# An antibody against the strands and loops of a small non-cytoplasmic protein

A glutamate in one of the target's loops stood out in this site, with arginine, phenylalanine and valine side chains of the antibody gathered around it. The target was a non-cytoplasmic protein, or possibly one domain of it, and the binder was an antibody Fv. All structures and outcomes here were computed, by comparing predicted interfaces, and none was measured.

Target sequence: MNYRDFITDCISGGYNVHISVTEKRVHIISEMTSASYPKKEINLDELQAYVYYMNNFGSQITTEGL

Starting design: VH: QVQLEQSGAEVKKPGSSVKVSCKASGPSFTNYFISWVRQAPGQGLEWMGRINLNNGRTNYAQKFQGRVTFTADKSTATSYMELRSLKSEDTAVYYCARKRVYSDLNAMDVWGLGTTVTVSS VL: DIVMTQSPLSLPVIPGEPASISCRSSQSLPNSNVITPVDWYLQKPGQSPQLLIYLLDTRYSGVPDRFSGSGSGTDFTLTISRVEAEDVGVYYCLQGGQGGTYTFGGGTKLEIK

The predicted pose of the binder on its target:
């Protein structure tokens, strides 16, 4: 599952999202379940822009390491 | 430090209900889950479900759906697990555990000492 | 709800030697590099469970660096690089399913030979 689709599914379900970027992985943590992606498979600039966009429309996405 | 204080041991008859409490002590925290996990004698851990203390949302394992109800009282920092229609196989130690919301620490990091529930005729 | 199959059921080890504990998830994933993270817990004799590893490979505060977690696809591993006597107990993996419920593995009892 694409990371944007995972985030969107969580937000649509009414769940908050926390994003943790480590040396090797990006963890997308929801209140219900989580997905973990190899960092090299994620465009971090696009992720940051997506987070900014979603939060402007009232989502509560928190980040660490981004 | 958060500590979880659970109510005392219970002896129950088949067909009755039990309500176990779990009180958070120490510094007040918001934005967490309380999870309930049980362990029958000599057996492994069994996840029963959880309650989100901010919004009251619950999730129950399929095995317990319809038999268990979680509730919480924010003003006393206490959550409750009620298990109905008790059977002898419900004899177990029942743990509560805390899980933070909005945090990298997305796991059960603080556990109660457990409440023994014995169901016998 | 998912099923977590944990192996071995019993793991006798010699102090100072490595140990490895496996969990397999019934949860089907389309890409082995994209995973649902697993947590690991230890229950020492007579105690409540305690958190060891969360988010697949992150050690909880105070957990020695001889404990490490890894995984891909549906296969997850807890590794203890050098077992110490204080490590005895039952180890459990935990994973969340798509419906927001969680499932423990059946447990692995680590014992000193």
């Amino acid at each position: 599952m694409n990371y944007r689709d995972f985030i969107t599914d969580c937000i649509s379900g009414g769940y908050n999202v926390h994003i943790s970027v480590t040396e090797k992985r990006v963890h997308i943590i929801s209140e219900m379940t989580s997905a973990s992606y190899p960092k090299k498979e994620i465009n971090l600039d696009e992720l940051q822009a997506y987070v900014y966009y979603m939060n402007n429309f009232g989502s509560q996405i928190t980040t660490e390491g981004l | 430090q958060v500590q979880l204080e659970q109510s005392g041991a219970e002896v129950k008859k088949p067909g009755s209900s039990v309500k176990v409490s779990c009180k958070a002590s120490g510094p007040s925290f918001t934005n967490y889950f309380i999870s309930w996990v049980r362990q029958a004698p000599g057996q492994g851990l069994e996840w029963m479900g959880r309650i989100n203390l901010n919004n009251g949302r619950t999730n129950y394992a399929q095995k317990f759906q319809g038999r268990v109800t979680f509730t919480a009282d924010k003003s006393t920092a206490t959550s409750y697990m009620e298990l109905r229609s008790l059977k002898s196989e419900d004899t177990a130690v029942y743990y509560c555990a805390r899980k933070r919301v909005y945090s990298d620490l997305n796991a059960m990091d603080v556990w109660g000492l457990g409440t023994t529930v014995t169901v016998s005729s | 709800d998912i099923v977590m199959t944990q192996s071995p059921l019993s793991l006798p080890v010699i102090p100072g030697e490595p140990a490895s504990i496996s969990c397999r998830s019934s949860q089907s994933l389309p890409n082995s590099n994209v995973i649902t993270p697993v947590d690991w817990y230890l229950q020492k004799p007579g105690q409540s469970p305690q958190l060891l590893i969360y988010l697949l490979d992150t050690r909880y505060s105070g957990v020695p660096d001889r404990f490490s977690g890894s995984g891909s696809g549906t296969d997850f591993t807890l590794t203890i690089s050098r077992v110490e006597a204080e490590d005895v107990g039952v180890y459990y993996c935990l994973q969340g399913g798509q419906g927001g419920t969680y499932t423990f593995g059946g447990g692995t009892k680590l014992e000193i030979k």

The prefixes H: and L: mark the binder's heavy and light chains, and unprefixed residues belong to the target. Numbering runs sequentially along each chain.

That glutamate, E31, formed a salt bridge with H:R57, while H:R50 hydrogen-bonded to its backbone and H:F33 and H:V101 lay against it. CDR-H3 reached N16, H18, S20, I29 and E64. CDR-L1 ran alongside the strand from S34 to P38, and CDR-L2 faced R25, H27 and I29. Each variant was made from the running best and compared with it.

## CDR-L1, its neighbors and CDR-H3

The first variant was L:V34I + L:L56I, and computed binding went up. In CDR-L1, L:I34 rested on Y37 as the valine had. In CDR-L2, the leucine had packed against R25, whereas L:I56 only grazed R25, H27 and S36. Elsewhere, L:G100 gained a backbone hydrogen bond with M32, and L:I35 stopped packing on S36. These conservative changes may have let the light chain settle differently, though neither could be credited alone. Both were carried forward.

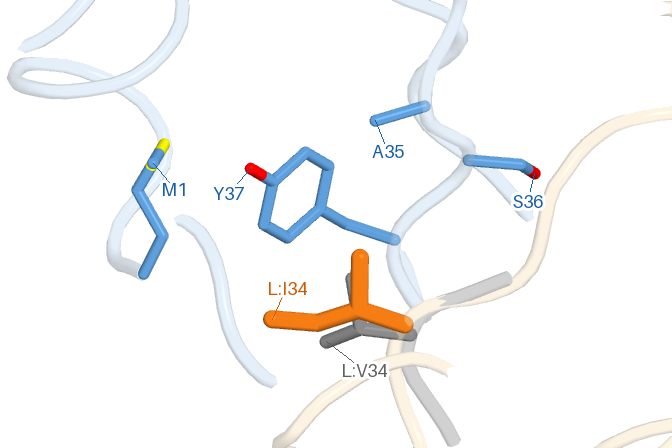
L:V34I near M1, A35, S36 and Y37, with the old side chain in gray, the new one in orange and target residues in blue. Each close-up shows one of several predicted models, with close polar atoms joined by dashes; the discussion ignores those that don't recur across predictions.

With H:Y102R + L:I35V, computed binding fell sharply. H:Y102 in CDR-H3 had packed against N16, and L:I35 had leaned on R25 while pairing its backbone with S36. The variant could not be placed confidently on the target, so its contacts were unknown. Trading a flat ring for a flexible, charged chain was the more drastic change, but the valine may also have contributed.

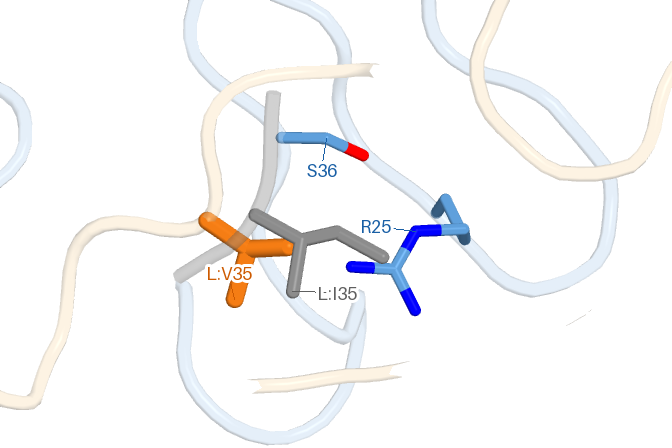
L:I35V beside R25 and S36.

H:N106Q lowered computed binding. Asparagine and glutamine at this CDR-H3 position both packed against I29, so the contacts did not explain the loss. Glutamine carries the same amide one carbon farther out, and perhaps the shorter reach fitted better.

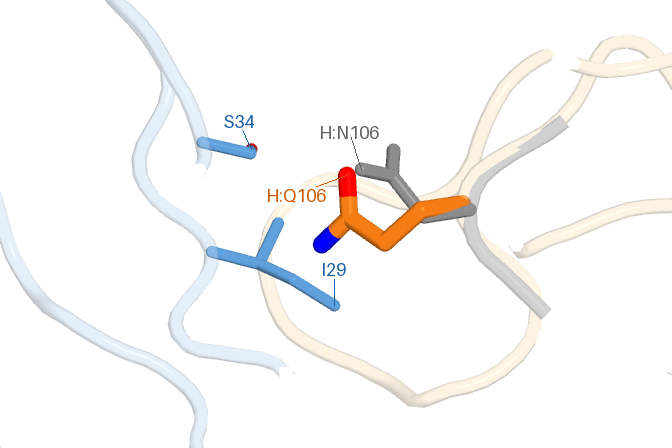
H:N106Q with I29 and S34.

Computed binding rose with L:I35T + L:T58E. L:T35 gave up the isoleucine's packing on R25 but kept the backbone bond to S36, which needs no particular side chain. In CDR-L2, L:T58 had made no steady contact, whereas the longer L:E58 reached T22, packing against it and forming a hydrogen bond. That new link plausibly helped offset the loss of L:N33's contacts with R25 and P38. The pair joined the running best.

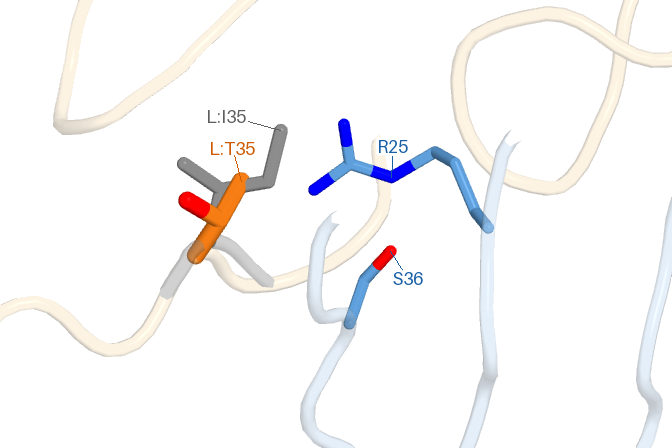
L:I35T next to R25 and S36.

## The strand face from H18 to Y37

H:D104E + L:E58N sent computed binding far down. H:D104 had hydrogen-bonded to H18 and S20 while lying against E64, a neighbor of like charge, and L:E58 had held T22. No reliable model of the complex emerged. A longer acid might have overshot its partners and a shorter amide fallen short of T22, but the two effects could not be separated.

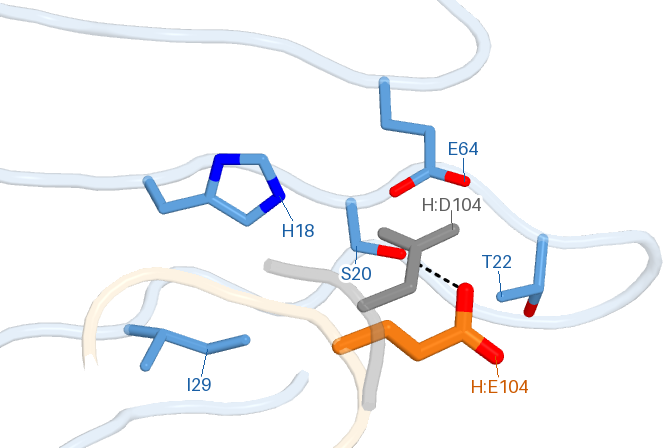
H:D104E among H18, S20, T22, I29 and E64.

For L:I34V + L:G100T, the drop in computed binding was large. In the running best, L:I34 lay against M1 and A35, and the smaller valine retained only A35. In CDR-L3, L:T100 packed on M32 but lacked the glycine's backbone bond to it. Glycine can adopt backbone angles that a branched residue resists, so threonine may have bent the loop out of register.

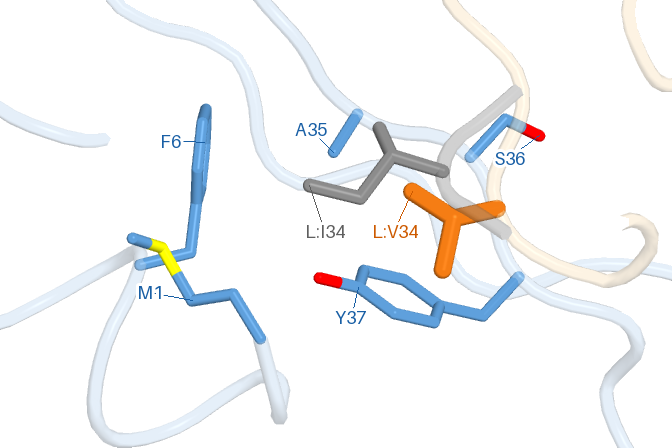
L:I34V with M1, F6, A35, S36 and Y37.

Computed binding also went down steeply with H:F33M + L:L55T. In CDR-H1, methionine still touched E31, though without phenylalanine's broad face. In CDR-L2, leucine had spanned H27 and I29, while threonine reached only H27. The bond between L:G100 and M32 disappeared too. New packing of H:Y102 on S30 and L:N33 on E41 apparently did not make up for the slimmer side chains.

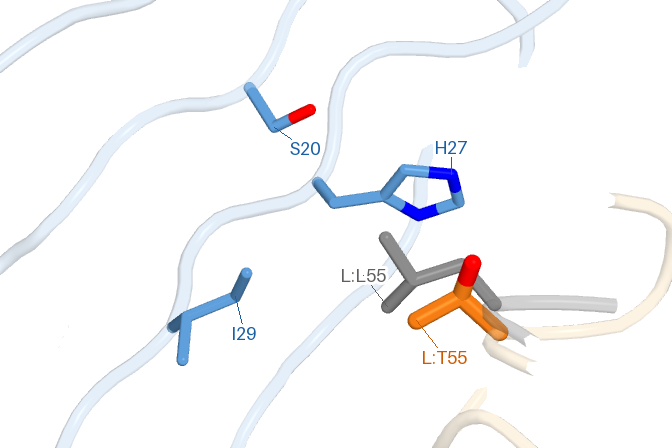
L:L55T facing S20, H27 and I29.

The variant H:D104E + L:P37D brought a large fall in computed binding. H:E104 only brushed H18 and S20, losing the aspartate's hydrogen bonds. In CDR-L1, proline had packed along S34, A35 and S36; L:D37 instead hydrogen-bonded to all of these and to H27, and H:N106 gained a bond to S34. More hydrogen bonds thus did not guarantee a better prediction. Burying a carboxylate costs it its water, and removing proline can loosen a loop. H:D104E, shared with an earlier steep fall, was also suspect.

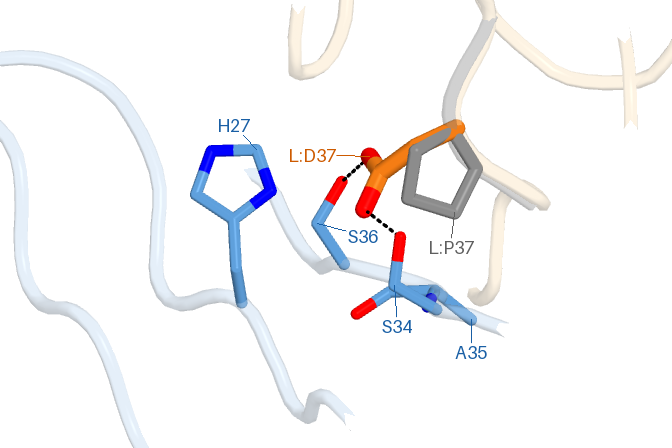
L:P37D with H27, S34, A35 and S36, the old binder laid onto the new pose.

## Loop residues around K24, E31 and T33

L:D57S + L:G97K reduced computed binding greatly. L:D57 had made only glancing contact with K24 and R25, as had L:G97 with M32 and T33, yet the variant had no dependable docking position. The aspartate may have complemented those basic residues from a distance, or the lysine may have been too bulky for CDR-L3.

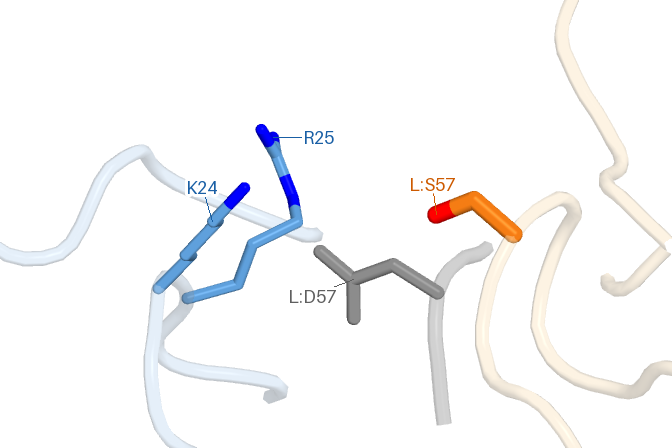
L:D57S near K24 and R25.

After H:V101F + L:I56S, computed binding was far lower. H:V101 had sat against E31, and L:I56 by now packed on R25. The variant's placement was too uncertain to read contacts from. A phenyl ring could have crowded the E31 loop, while serine offered little to cover the hydrocarbon stem of R25.

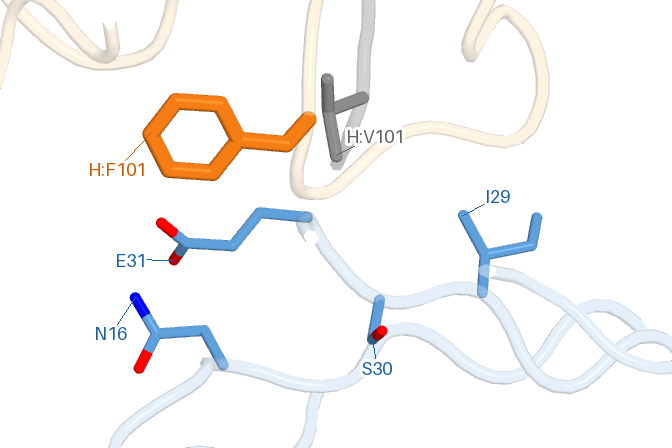
H:V101F with N16, I29, S30 and E31.

H:S103Q + L:E58D took computed binding down a long way. The small H:S103 had just skimmed H18 and I29, and L:E58 had bonded to T22. Again the complex could not be modelled with confidence. Glutamine may have lacked room, and aspartate keeps the charge of glutamate but not its reach. Both shorter replacements of L:E58 had fared badly, though each came with a second change.

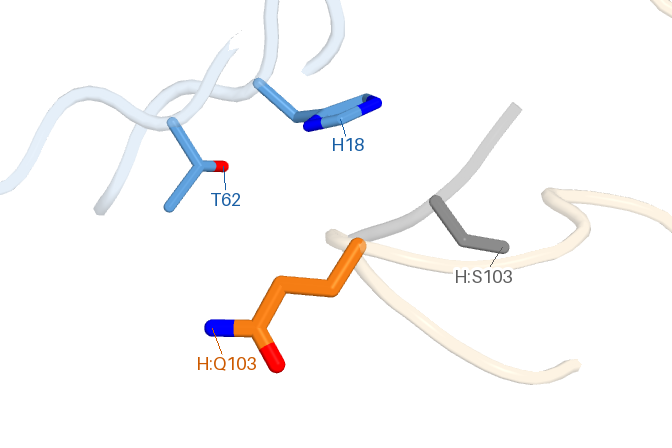
H:S103Q beside H18 and T62.

## Behind the contact surface

On its own, L:L29F raised computed binding. Neither leucine nor phenylalanine at this CDR-L1 position touched the target steadily. However, L:N33 regained its backbone bond to R25 and its packing on P38, and H:Y102 picked up S30, while L:L55 lost I29. The larger ring probably acted indirectly, by supporting the shape of the loop. It was kept in the running best.

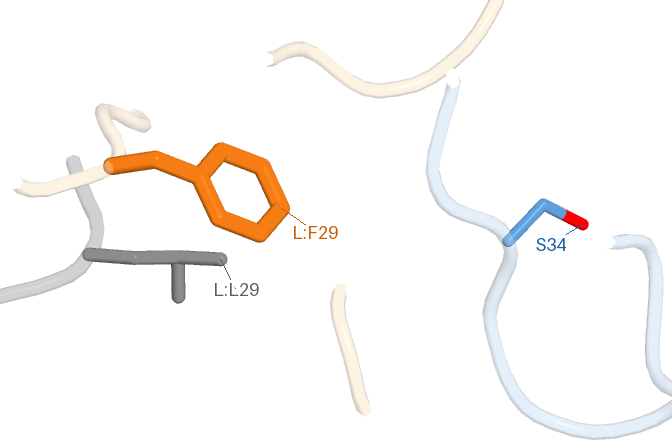
L:L29F with S34, the old binder laid onto the new pose.

H:R100P left computed binding essentially unchanged. Neither residue made steady contact with the target, and CDR-H3 seemed to tolerate both the lost charge and the stiffer backbone. The running best retained arginine.

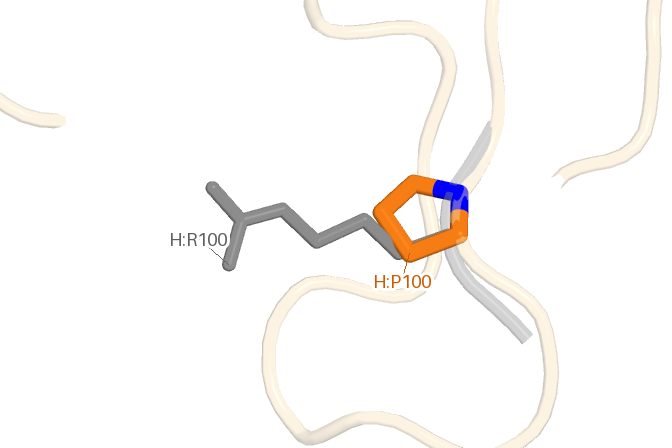
H:R100P, with no target residue close enough to be drawn.

## The E31 loop and the flanking strands

Under H:R50T + L:L55F, computed binding dropped markedly. The arginine in CDR-H2 had hydrogen-bonded to the backbone of E31, which threonine did not reach. L:F55 spread over S20, H27 and I29, where leucine had covered only H27, and H:S103 gained a backbone bond to H18. Meanwhile, H:Y102 lost a hydrogen bond to E31 and H:D104 lost one to H18. A loosened hold on E31 was a likely cause, although the larger ring could also have displaced CDR-H3.

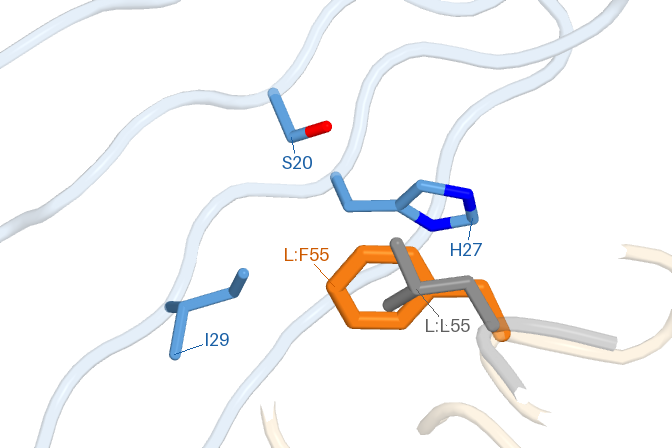
L:L55F facing S20, H27 and I29.

H:N55S + H:D104H moved computed binding up. In CDR-H2, the asparagine had only grazed E31, and serine made no steady contact. H:H104 gave up the aspartate's bonds to H18 but still bonded to S20 and packed on E64, now without a like charge beside it. Relief of that repulsion was a plausible explanation, and one that glutamate could not have offered. The serine's share was unknown, and both changes were carried forward.

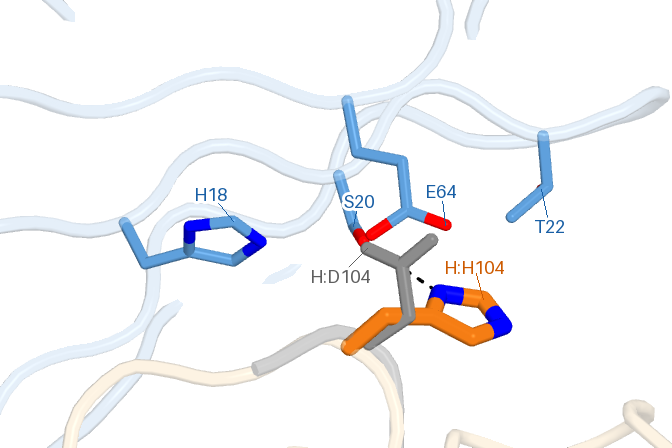
H:D104H among H18, S20, T22 and E64.

L:F29L + L:T35I restored two starting residues, and computed binding went down heavily. L:L29 stayed clear of the target, while L:I35 kept the S36 backbone bond and packed on R25 again. L:P37 added packing on A35, and L:L55 on I29. Against this, L:T36 lost its hydrogen bond to the S34 backbone, and L:G97 and L:Q98 lost theirs to T33. The pattern suggested that CDR-L1 helped align the light chain's polar contacts, in keeping with the earlier effect of L:L29F.

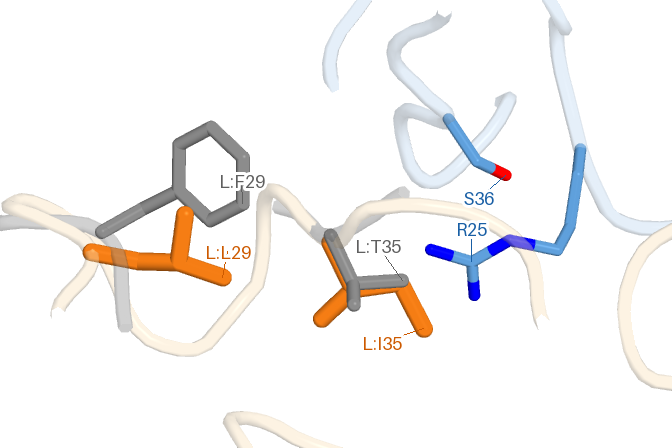
L:T35I and L:F29L, shown with R25 and S36.

With H:Y102F + L:Q98K, computed binding declined. The tyrosine had hydrogen-bonded to E31 and the N16 backbone while packing on N16, V17, S30 and E31. Phenylalanine, lacking the hydroxyl, simply packed on N16 and H18. In CDR-L3, glutamine had bonded to T33 and lain against it, whereas lysine only brushed M32 and T33, and L:G97 lost its T33 bond as well. Either set of missing polar contacts could have accounted for the decline.

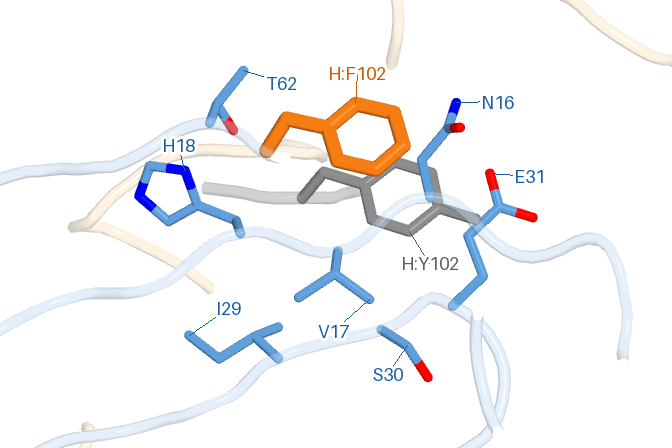
H:Y102F surrounded by N16, V17, H18, I29, S30, E31 and T62.

## What the target wanted from a binder

The best design overall carried H:N55S + H:D104H + L:L29F + L:V34I + L:I35T + L:L56I + L:T58E. Its computed binding was far above that of the starting design, and its interface was predicted with confidence.

Final design: VH: QVQLEQSGAEVKKPGSSVKVSCKASGPSFTNYFISWVRQAPGQGLEWMGRINLNSGRTNYAQKFQGRVTFTADKSTATSYMELRSLKSEDTAVYYCARKRVYSHLNAMDVWGLGTTVTVSS VL: DIVMTQSPLSLPVIPGEPASISCRSSQSFPNSNITTPVDWYLQKPGQSPQLLIYLIDERYSGVPDRFSGSGSGTDFTLTISRVEAEDVGVYYCLQGGQGGTYTFGGGTKLEIK

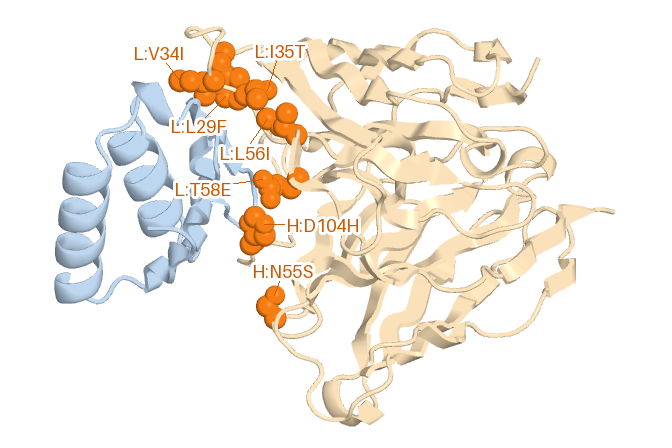
The whole final complex, with the target in pale blue, the binder in pale orange and the side chains that differ from the start as orange spheres.

The predictions favored surrounding E31 with hydrogen-bond donors and positive charge, supplied by H:R50, H:N52, H:R57 and H:Y102, with the ring of H:F33 alongside. Beside S20 and E64, they favored H:H104, which could hydrogen-bond without being acidic. Against I29, they preferred the short amide of H:N106.

On the light chain, they favored backbone pairing with the stretch from M32 to S36, through L:T35 and the glycines L:G97 and L:G100, with L:T36 and L:Q98 adding polar links. L:F29 appeared to support CDR-L1 from behind, and L:N33 tied that loop to R25 and E41. Medium-sized nonpolar side chains suited L:I34, L:P37, L:L55 and L:I56, and the long L:E58 reached T22.

The predictions argued against lengthening H:N106, putting glutamate near E64 or a carboxylate at L:P37, enlarging the CDR-L3 glycines, H:V101 or H:S103, shortening L:E58, and removing the partners of E31 or T33. Most of these warnings came from paired changes, so they applied more firmly to the combinations than to any single residue.